User: A tyrosine sits in a loop at one edge of this site on an archaeal ribosomal-protein-alanine N-acetyltransferase, across from a helix bearing leucines and glutamates. I am looking at a helical minibinder against it.

Target: MKSNRITIRSVHESEIMEMLSMLAEEGIYHNEELYVLLYESYPDLMIVAEREGSLLGFVVGALSTEDSGRILVLFVRRDYRGMGIGKRLLREVIRRMVTIYGVKEITLEVHEKNETAIKLYEEFGFRKVKKLHGYYNGEDGWLMVKKIMP

Starting binder: IEELFDKLEADKEEWVKIKANLTGSSESLREQKKARRAAVTALIHVAEMIKEELGPKIGKDPMEFLGLAMDIAFGSPDGVEKLREVYRALA

Co-folded model of the target and the binder:
């Protein structure tokens, strides 16, 4: 069996610092205590893509209400973009929100210029519902919502 | 804007209760997880209130807003006043 397969799985707690380091390489600085709280609250919604022990990307989700999931982060290392990793992460977090928590909708926010991400979200049934004026350092974003049919 | 700060001040007693439940060391693992999830729900709500009024001025991603919400609701007893000072500096 080849060891170069990409695995989609729940994060290990010891990998949270690696997630933060990956973001920091792109100048993004998130609160460590917040990531720990999210992990302890929804460990099955903190999902990584890894190959041979190295993280290639991750998704972080939570419930905003009993009926609504929120995708907070979808990140793929720059060198691994365009390989379908983001799509696999998105599919798995949605599947878990629906099957484990029974959510009736899922929401996310995305930069308006991130056309690749928006097309991916639309492929998964997310629709733009609200323009977020100036949210991204003076640039706009979109609130997108996916309804889950009962 | 003053409506935002009024709402944040009104919610502080609820944040105190949620934080107290997070530190309850004698509770079952199930109750501990429930308390953590309630804290996450509260943080998302605080972040949404801040984003509605200050999103264009602050310009943060969703996790950065949640981090800010955590500092305000759970990090310091004067977190709302500190946010008010940040707002004044931006004006």
């Amino acid at each position: 069996m080849k060891s170069n397969r990409i695995t989609i799985r729940s994060v290990h707690e010891s990998e949270i610092m690696e997630m933060l380091s990956m973001l920091a390489e792109e100048g993004i600085y998130h609160n460590e205590e917040l990531y720990v709280l999210l992990y302890e609250s929804y460990p099955d919604l903190m999902i990584v893509a890894e190959r041979e022990g190295s993280l290639l990307g991750f998704v972080v989700g939570a419930l905003s209400t009993e009926d609504s999931g929120r995708i907070l982060v979808l990140f793929v290392r720059r060198d691994y973009r365009g390989m379908g990793i983001g799509k696999r992460l998105l599919r798995e977090v949605i599947r878990r929100m629906v099957t484990i928590y029974g959510v009736k909708e899922i929401t996310l926010e995305v930069h308006e210029k991130n056309e690749t991400a928006i097309k991916l979200y639309e492929e998964f049934g997310f629709r733009k519902v609200k323009k977020l004026h100036g949210y991204y350092n003076g640039e706009d974003g979109w609130l997108m919502v996916k309804k889950i049919m009962p | 804007i003053e409506e935002l700060f009024d709402k944040l001040e009104a919610d502080k007693e609820e944040w105190v209760k949620i934080k107290a439940n997070l530190t309850g060391s004698s509770e079952s693992l199930r109750e501990q997880k429930k308390a953590r999830r309630a804290a996450v729900t509260a943080l998302i709500h605080v972040a949404e209130m801040i984003k509605e009024e200050l999103g264009p001025k602050i310009g943060k991603d969703p996790m950065e807003f949640l981090g800010l919400a955590m500092d305000i609701a759970f990090g310091s007893p004067d977190g709302v006043e500190k946010l008010r000072e940040v707002y004044r500096a931006l004006a």

What are your answers based on?

Model: The structures are predicted, and every change in binding is a computational model's judgement of them, not a measurement. Each variant edits the binder and is compared with the baseline, the best design so far.

User: Binder R36, in helix 2, packs on target L37, E40 and S41 and forms a salt bridge with E40. I can only afford edits that improve binding. Does R36I qualify?

Model: It doesn't; predicted binding goes down. Isoleucine keeps the packing but loses the salt bridge and a backbone hydrogen bond to S41, so greasy contact alone seems insufficient here.

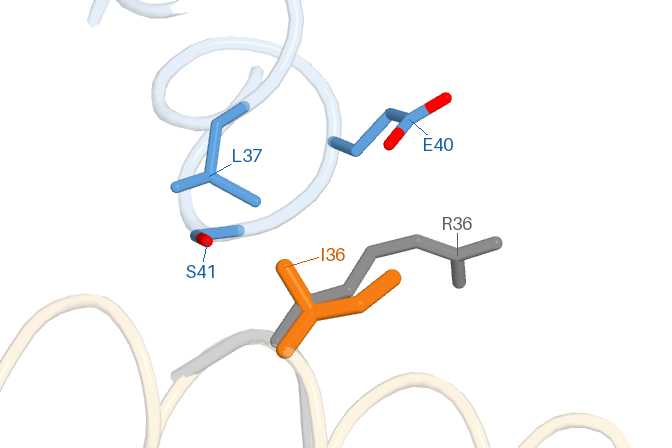
R36I beside target L37, E40 and S41, with the old side chain gray, the new one orange and the target blue. Here and below, any dashes link polar atoms that lie close in one sampled model; the text counts only contacts that most of the models share.

User: What is the net effect of R36K, replacing the same arginine?

Model: Essentially none is predicted. Lysine retains both the salt bridge and the hydrogen bond, which suggests that positive charge matters more than the exact side chain.

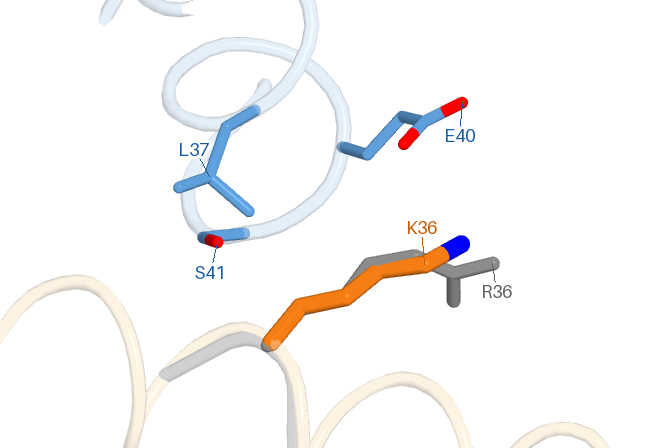
R36K with target L37, E40 and S41.

User: Binder K33, also in helix 2, only grazes target E40 and S41. Should K33L be avoided?

Model: Not necessarily; it is predicted to be neutral. Leucine rests against S41, probably too peripheral a contact to matter.

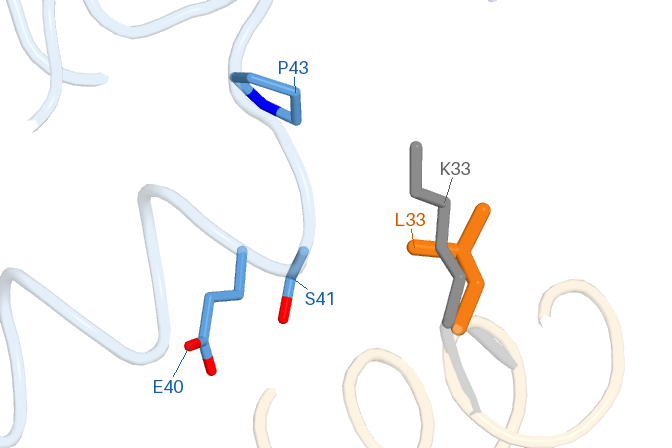
K33L near target E40, S41 and P43.

User: Binder K51, in helix 2, pairs with target E109, packs on Y135 and lies near R70. Rate K51Q: helps, hurts or neutral?

Model: It helps in the model and becomes the baseline. Glutamine stays against Y135 and hydrogen-bonds to its backbone. That bond, plus relief from repulsion by target R70, probably outweighs the lost salt bridge.

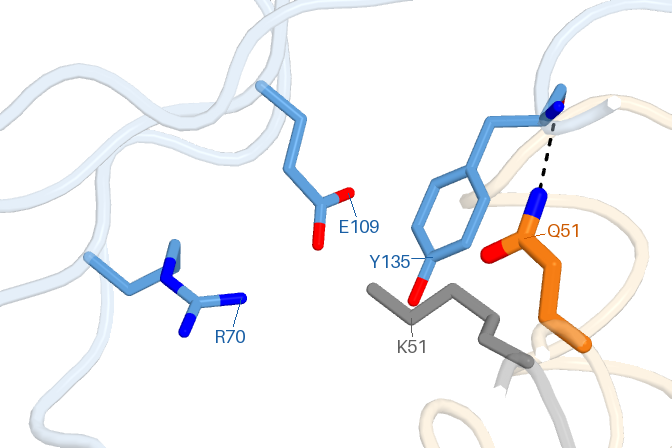
K51Q among target R70, E109 and Y135.

User: Binder Q51 now holds target Y135, I58 has no steady contact, and M70 in helix 3 packs on target E33 and L34. Would Q51H+I58V+M70R lose grip?

Model: Yes, its predicted grip loosens sharply. Valine hardly reaches the target, and the new arginine pairs with E33 but leaves L34. Histidine packs on L132 and Y135 without the backbone bond. Either loss could be responsible.

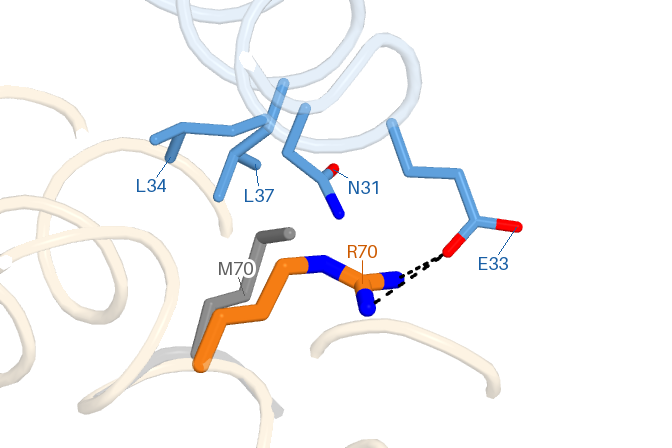
M70R with target N31, E33, L34 and L37.

User: Binder H45, in helix 2, has no steady contact. Does H45Q qualify as an improvement?

Model: It doesn't; computed binding falls. Glutamine merely brushes target S64, while binder Q51 loses its side-chain bond to Y135, so the cost may be indirect.

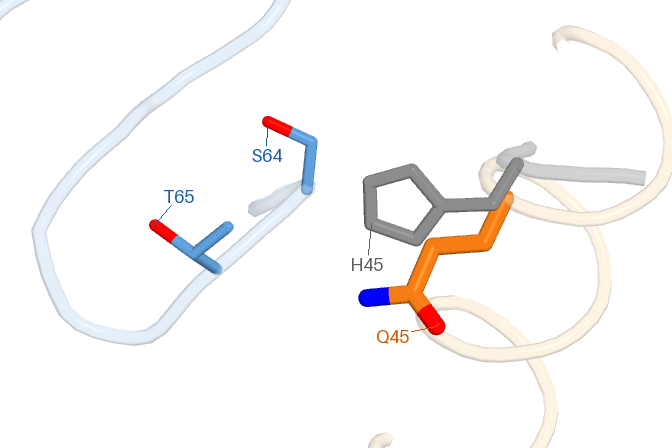
H45Q near target S64 and T65.

User: Binder Q32 and H45 lack steady contacts, and M70 lies on target E33 and L34. What is the net effect of Q32F+H45Q+M70K?

Model: A predicted net gain, and all three edits enter the baseline. Lysine forms a salt bridge with E33 while packing on L34 and L37, its hydrocarbon stem suiting the leucines. It is the likeliest contributor, though not isolated: F32 makes no steady contact, and Q45 only skims target S64 and T65.

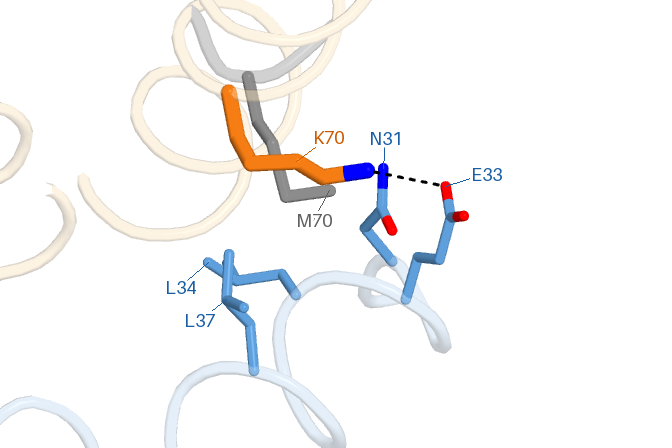
M70K with target N31, E33, L34 and L37.

User: Binder P56 packs on target H133, D71 hydrogen-bonds to N31 near the like-charged E33, and R88 has no steady contact. Should P56E+D71N+R88E be avoided?

Model: Not necessarily; predicted binding is about level, so the baseline stays. Binder E56 adds a backbone bond to H133, N71 keeps the N31 bond without the repulsion, and E88 stays clear. These changes apparently amount to little.

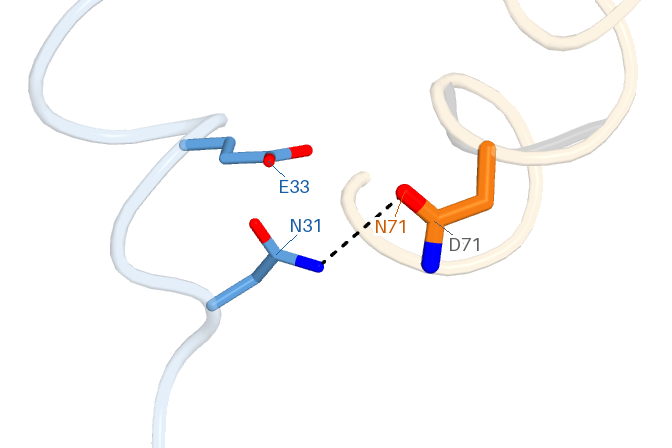
D71N beside target N31 and E33.

User: Binder G55 just brushes the target's H133–Y135 loop. In helix 3, L66 packs on target L34 and L72, and F74 on L37. How do you rate G55F+L66M+F74D?

Model: It hurts badly in the prediction. F55 presses on G134 and Y135, and binder Q51 and E52 lose backbone bonds to Y135. M66 keeps only L34, and D74 abandons L37. Crowding the loop and uncovering leucines are both plausible causes.

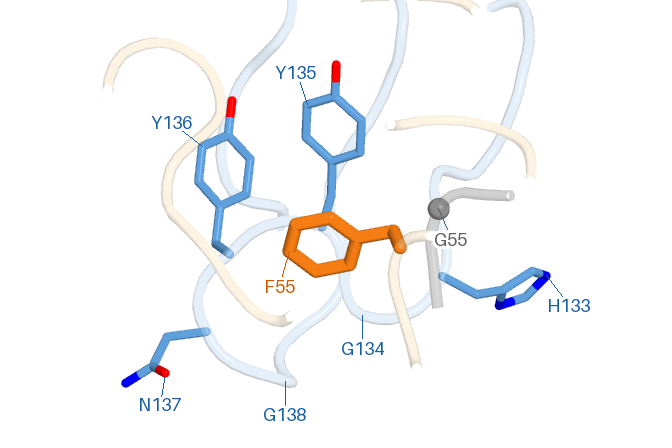
G55F against the target loop from H133 to G138.

User: Binder D71 still bonds to target N31, close to E33. Would D71N alone lose grip?

Model: No, its modelled grip stays about the same, and the baseline stands. Asparagine only grazes those residues, so a lost bond may offset the removed repulsion.

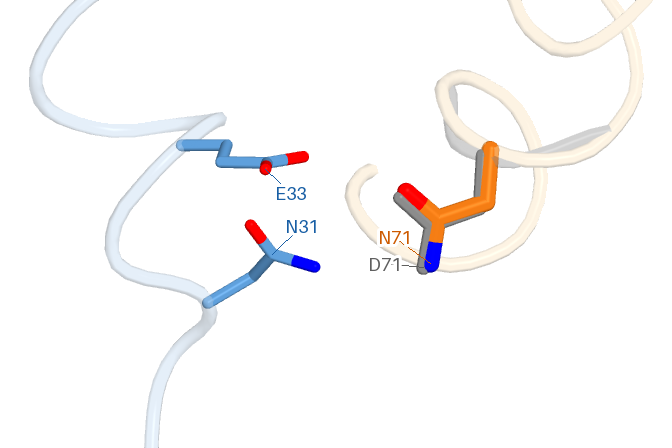
D71N alone, near target N31 and E33.

User: Binder I44, in helix 2, packs on target S64, P56 on H133, and P62, in helix 3, on E109, Y135 and Y136. Does I44W+P56T+P62D earn a place?

Model: It doesn't; predicted binding drops steeply. Tryptophan moves onto target R70 and L72, threonine shifts to G134, and aspartate puts negative charge beside E109. Backbone bonds to Y135 vanish too. Bulk and repulsion may both contribute.

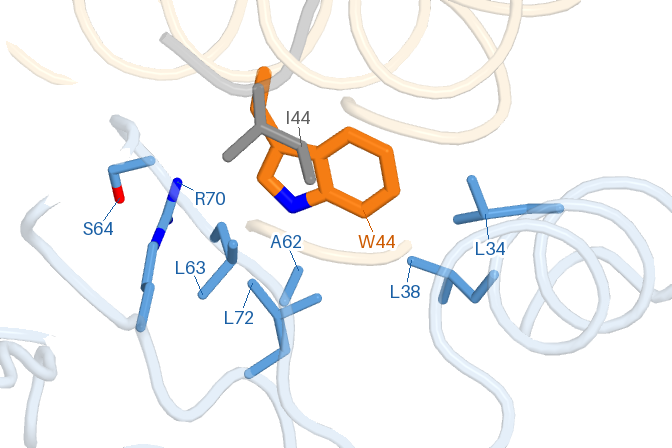
I44W among target residues including S64, R70 and L72.

User: Binder I44 rests on target S64, E52 pairs with K130 and bonds to Y135, and loop residue G59 skims G134 and N137. Where does I44E+E52M+G59A leave binding?

Model: At a predicted net loss. E44 gains a hydrogen bond to S64 and a salt bridge with target R70, while alanine scarcely meets Y135. Methionine trades the K130 and Y135 links for packing on L143, which may cost more than E44 supplies.

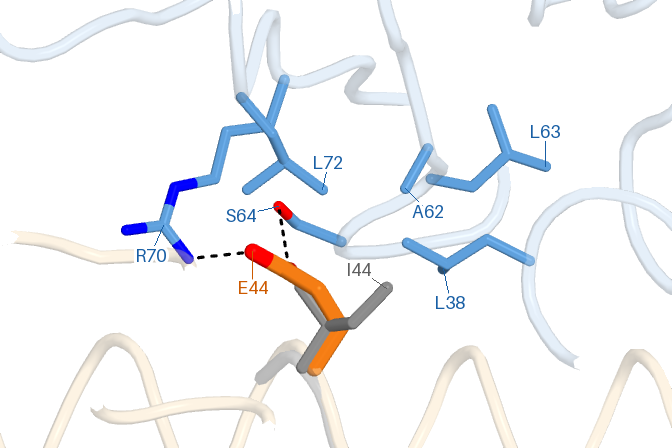
I44E among target residues including L63, S64 and R70.

User: Binder P56 packs on target H133, loop residue D61 on Y136 with a backbone bond to Y135, and D71 bonds to N31. Should P56E+D61P+D71N be avoided?

Model: No, it boosts predicted binding and becomes the baseline. The H133, Y136 and N31 contacts persist, though binder residues 52 and 61 lose backbone bonds to Y135. The other two edits appeared in a neutral variant, which points toward D61P. Proline may stiffen the binder's loop, but the contacts don't explain the gain.

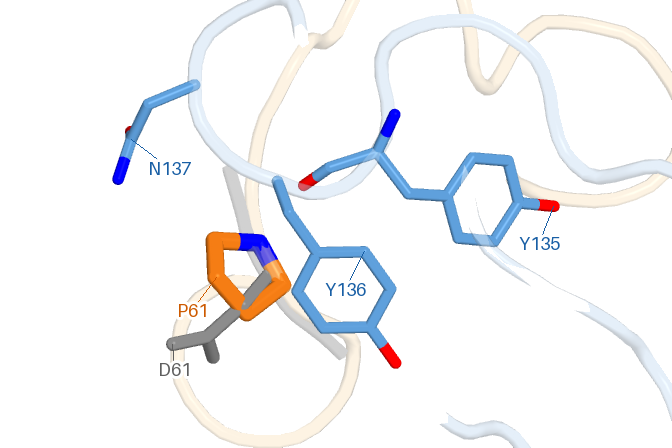
D61P beside target Y135, Y136 and N137.

User: Binder I44 still packs on target S64. Does I44G help, hurt or do neither?

Model: It hurts, by prediction. Glycine loses that packing and hardly reaches target R70. It probably leaves a gap and makes helix 2 less stable.

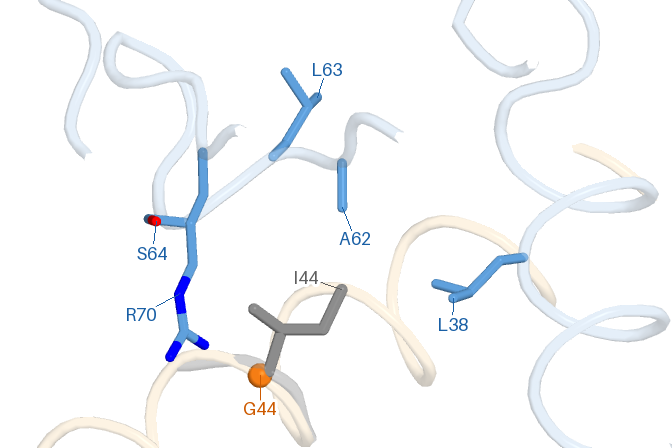
I44G near target L38, A62, L63, S64 and R70.

User: Binder T41 hydrogen-bonds to target Y42 and packs on L63 and S64. I44 also meets S64, and Q45 skims S64 and T65. Would T41W+I44L+Q45N lose grip?

Model: Yes, its grip is expected to loosen. Tryptophan and asparagine gain bonds to the target strand's backbone, but the Y42 bond goes and leucine makes only glancing contacts. The original residues may simply fit better.

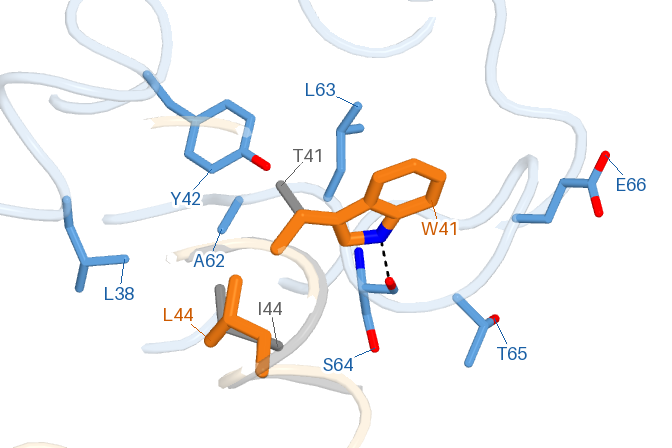
T41W and I44L near target Y42 and residues A62 to E66.

User: Binder R37 packs on target S41 and Y42, bonding to S41's backbone. L66 lies on L34, and K70 covers L34 and L37 while pairing with E33. Is R37Q+L66M+K70Y worth paying for?

Model: No; computed binding declines. Glutamine and methionine preserve their predecessors' contacts. Tyrosine keeps the packing but loses the salt bridge, and binder F74 slips off L37, both plausible costs.

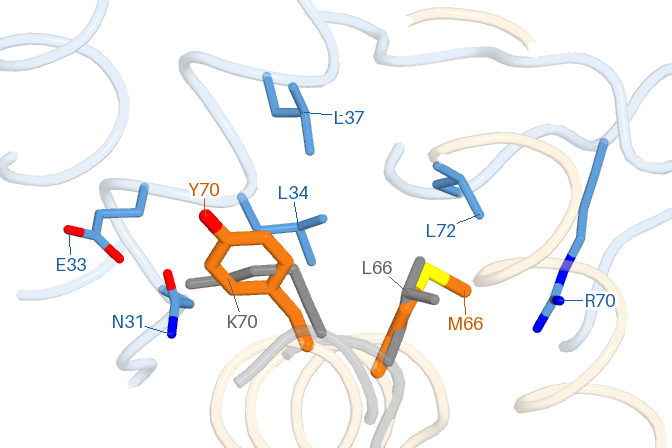
K70Y and L66M with target residues including E33, L34 and L37.

User: Binder Q45 skims target S64 and T65, P62 packs on E109, Y135 and Y136, and M63, in helix 3, on H30, L34, Y35, L72 and V73. What is the net effect of Q45F+P62E+M63L?

Model: A large predicted loss. Phenylalanine packs on S64 and T65. Glutamate pairs with target R70 but sits against E109 and leaves the tyrosines, while leucine misses L34 and Y35. Binder E52 also loses K130. Repulsion and a poorly filled pocket are likely, though inseparable, causes.

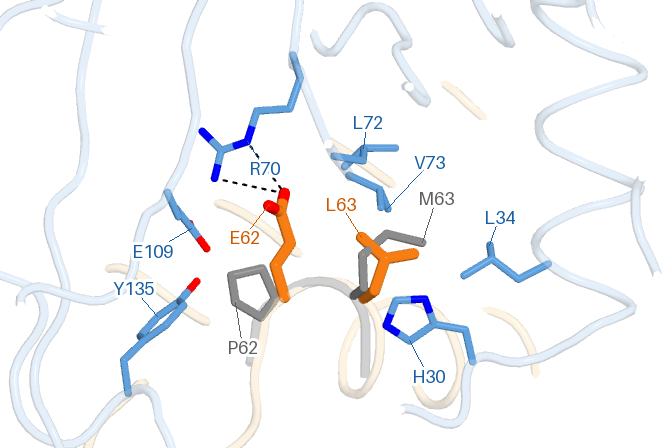
M63L and P62E among target residues including L34, R70, E109 and Y135.

User: Which design comes out best, and what does this target want?

Model: The best carries Q32F+H45Q+K51Q+P56E+D61P+M70K+D71N. It is predicted to bind far better than the start, with a confidently modelled interface.

Final binder: IEELFDKLEADKEEWVKIKANLTGSSESLREFKKARRAAVTALIQVAEMIQEELGEKIGKPPMEFLGLAKNIAFGSPDGVEKLREVYRALA

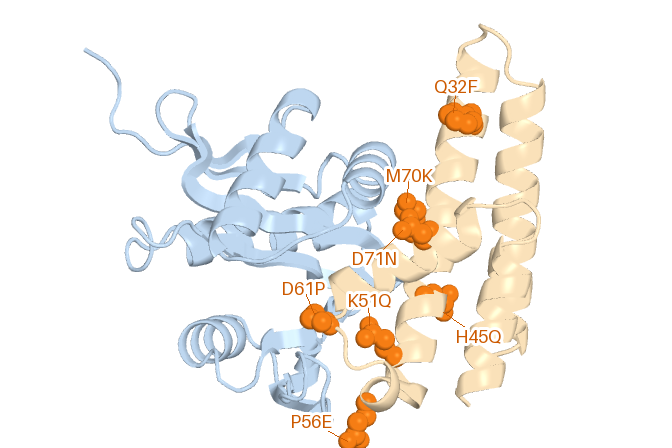
The final complex, with the target pale blue, the binder pale orange and side chains that differ from the start as orange spheres.

The predictions favor positive charge at binder position 36, facing target E40, and uncharged glutamine at 51, beside target Y135 and R70. They also disfavor stripping away I44's side chain. Single edits support these points.

Combined edits suggest the rest. The predictions favor lysine at binder 70, spanning target E33 and the neighboring leucines, with M63, L66 and F74 covering that hydrophobic surface. They favor prolines at 61 and 62 against the target's tyrosine loop, T41 bonding to target Y42, and E52 paired with target K130. The designs that fare poorly suggest avoiding acids at 62 near target E109, bulky rings at 41, 44 or 55, and swaps that uncover target L34 or L37.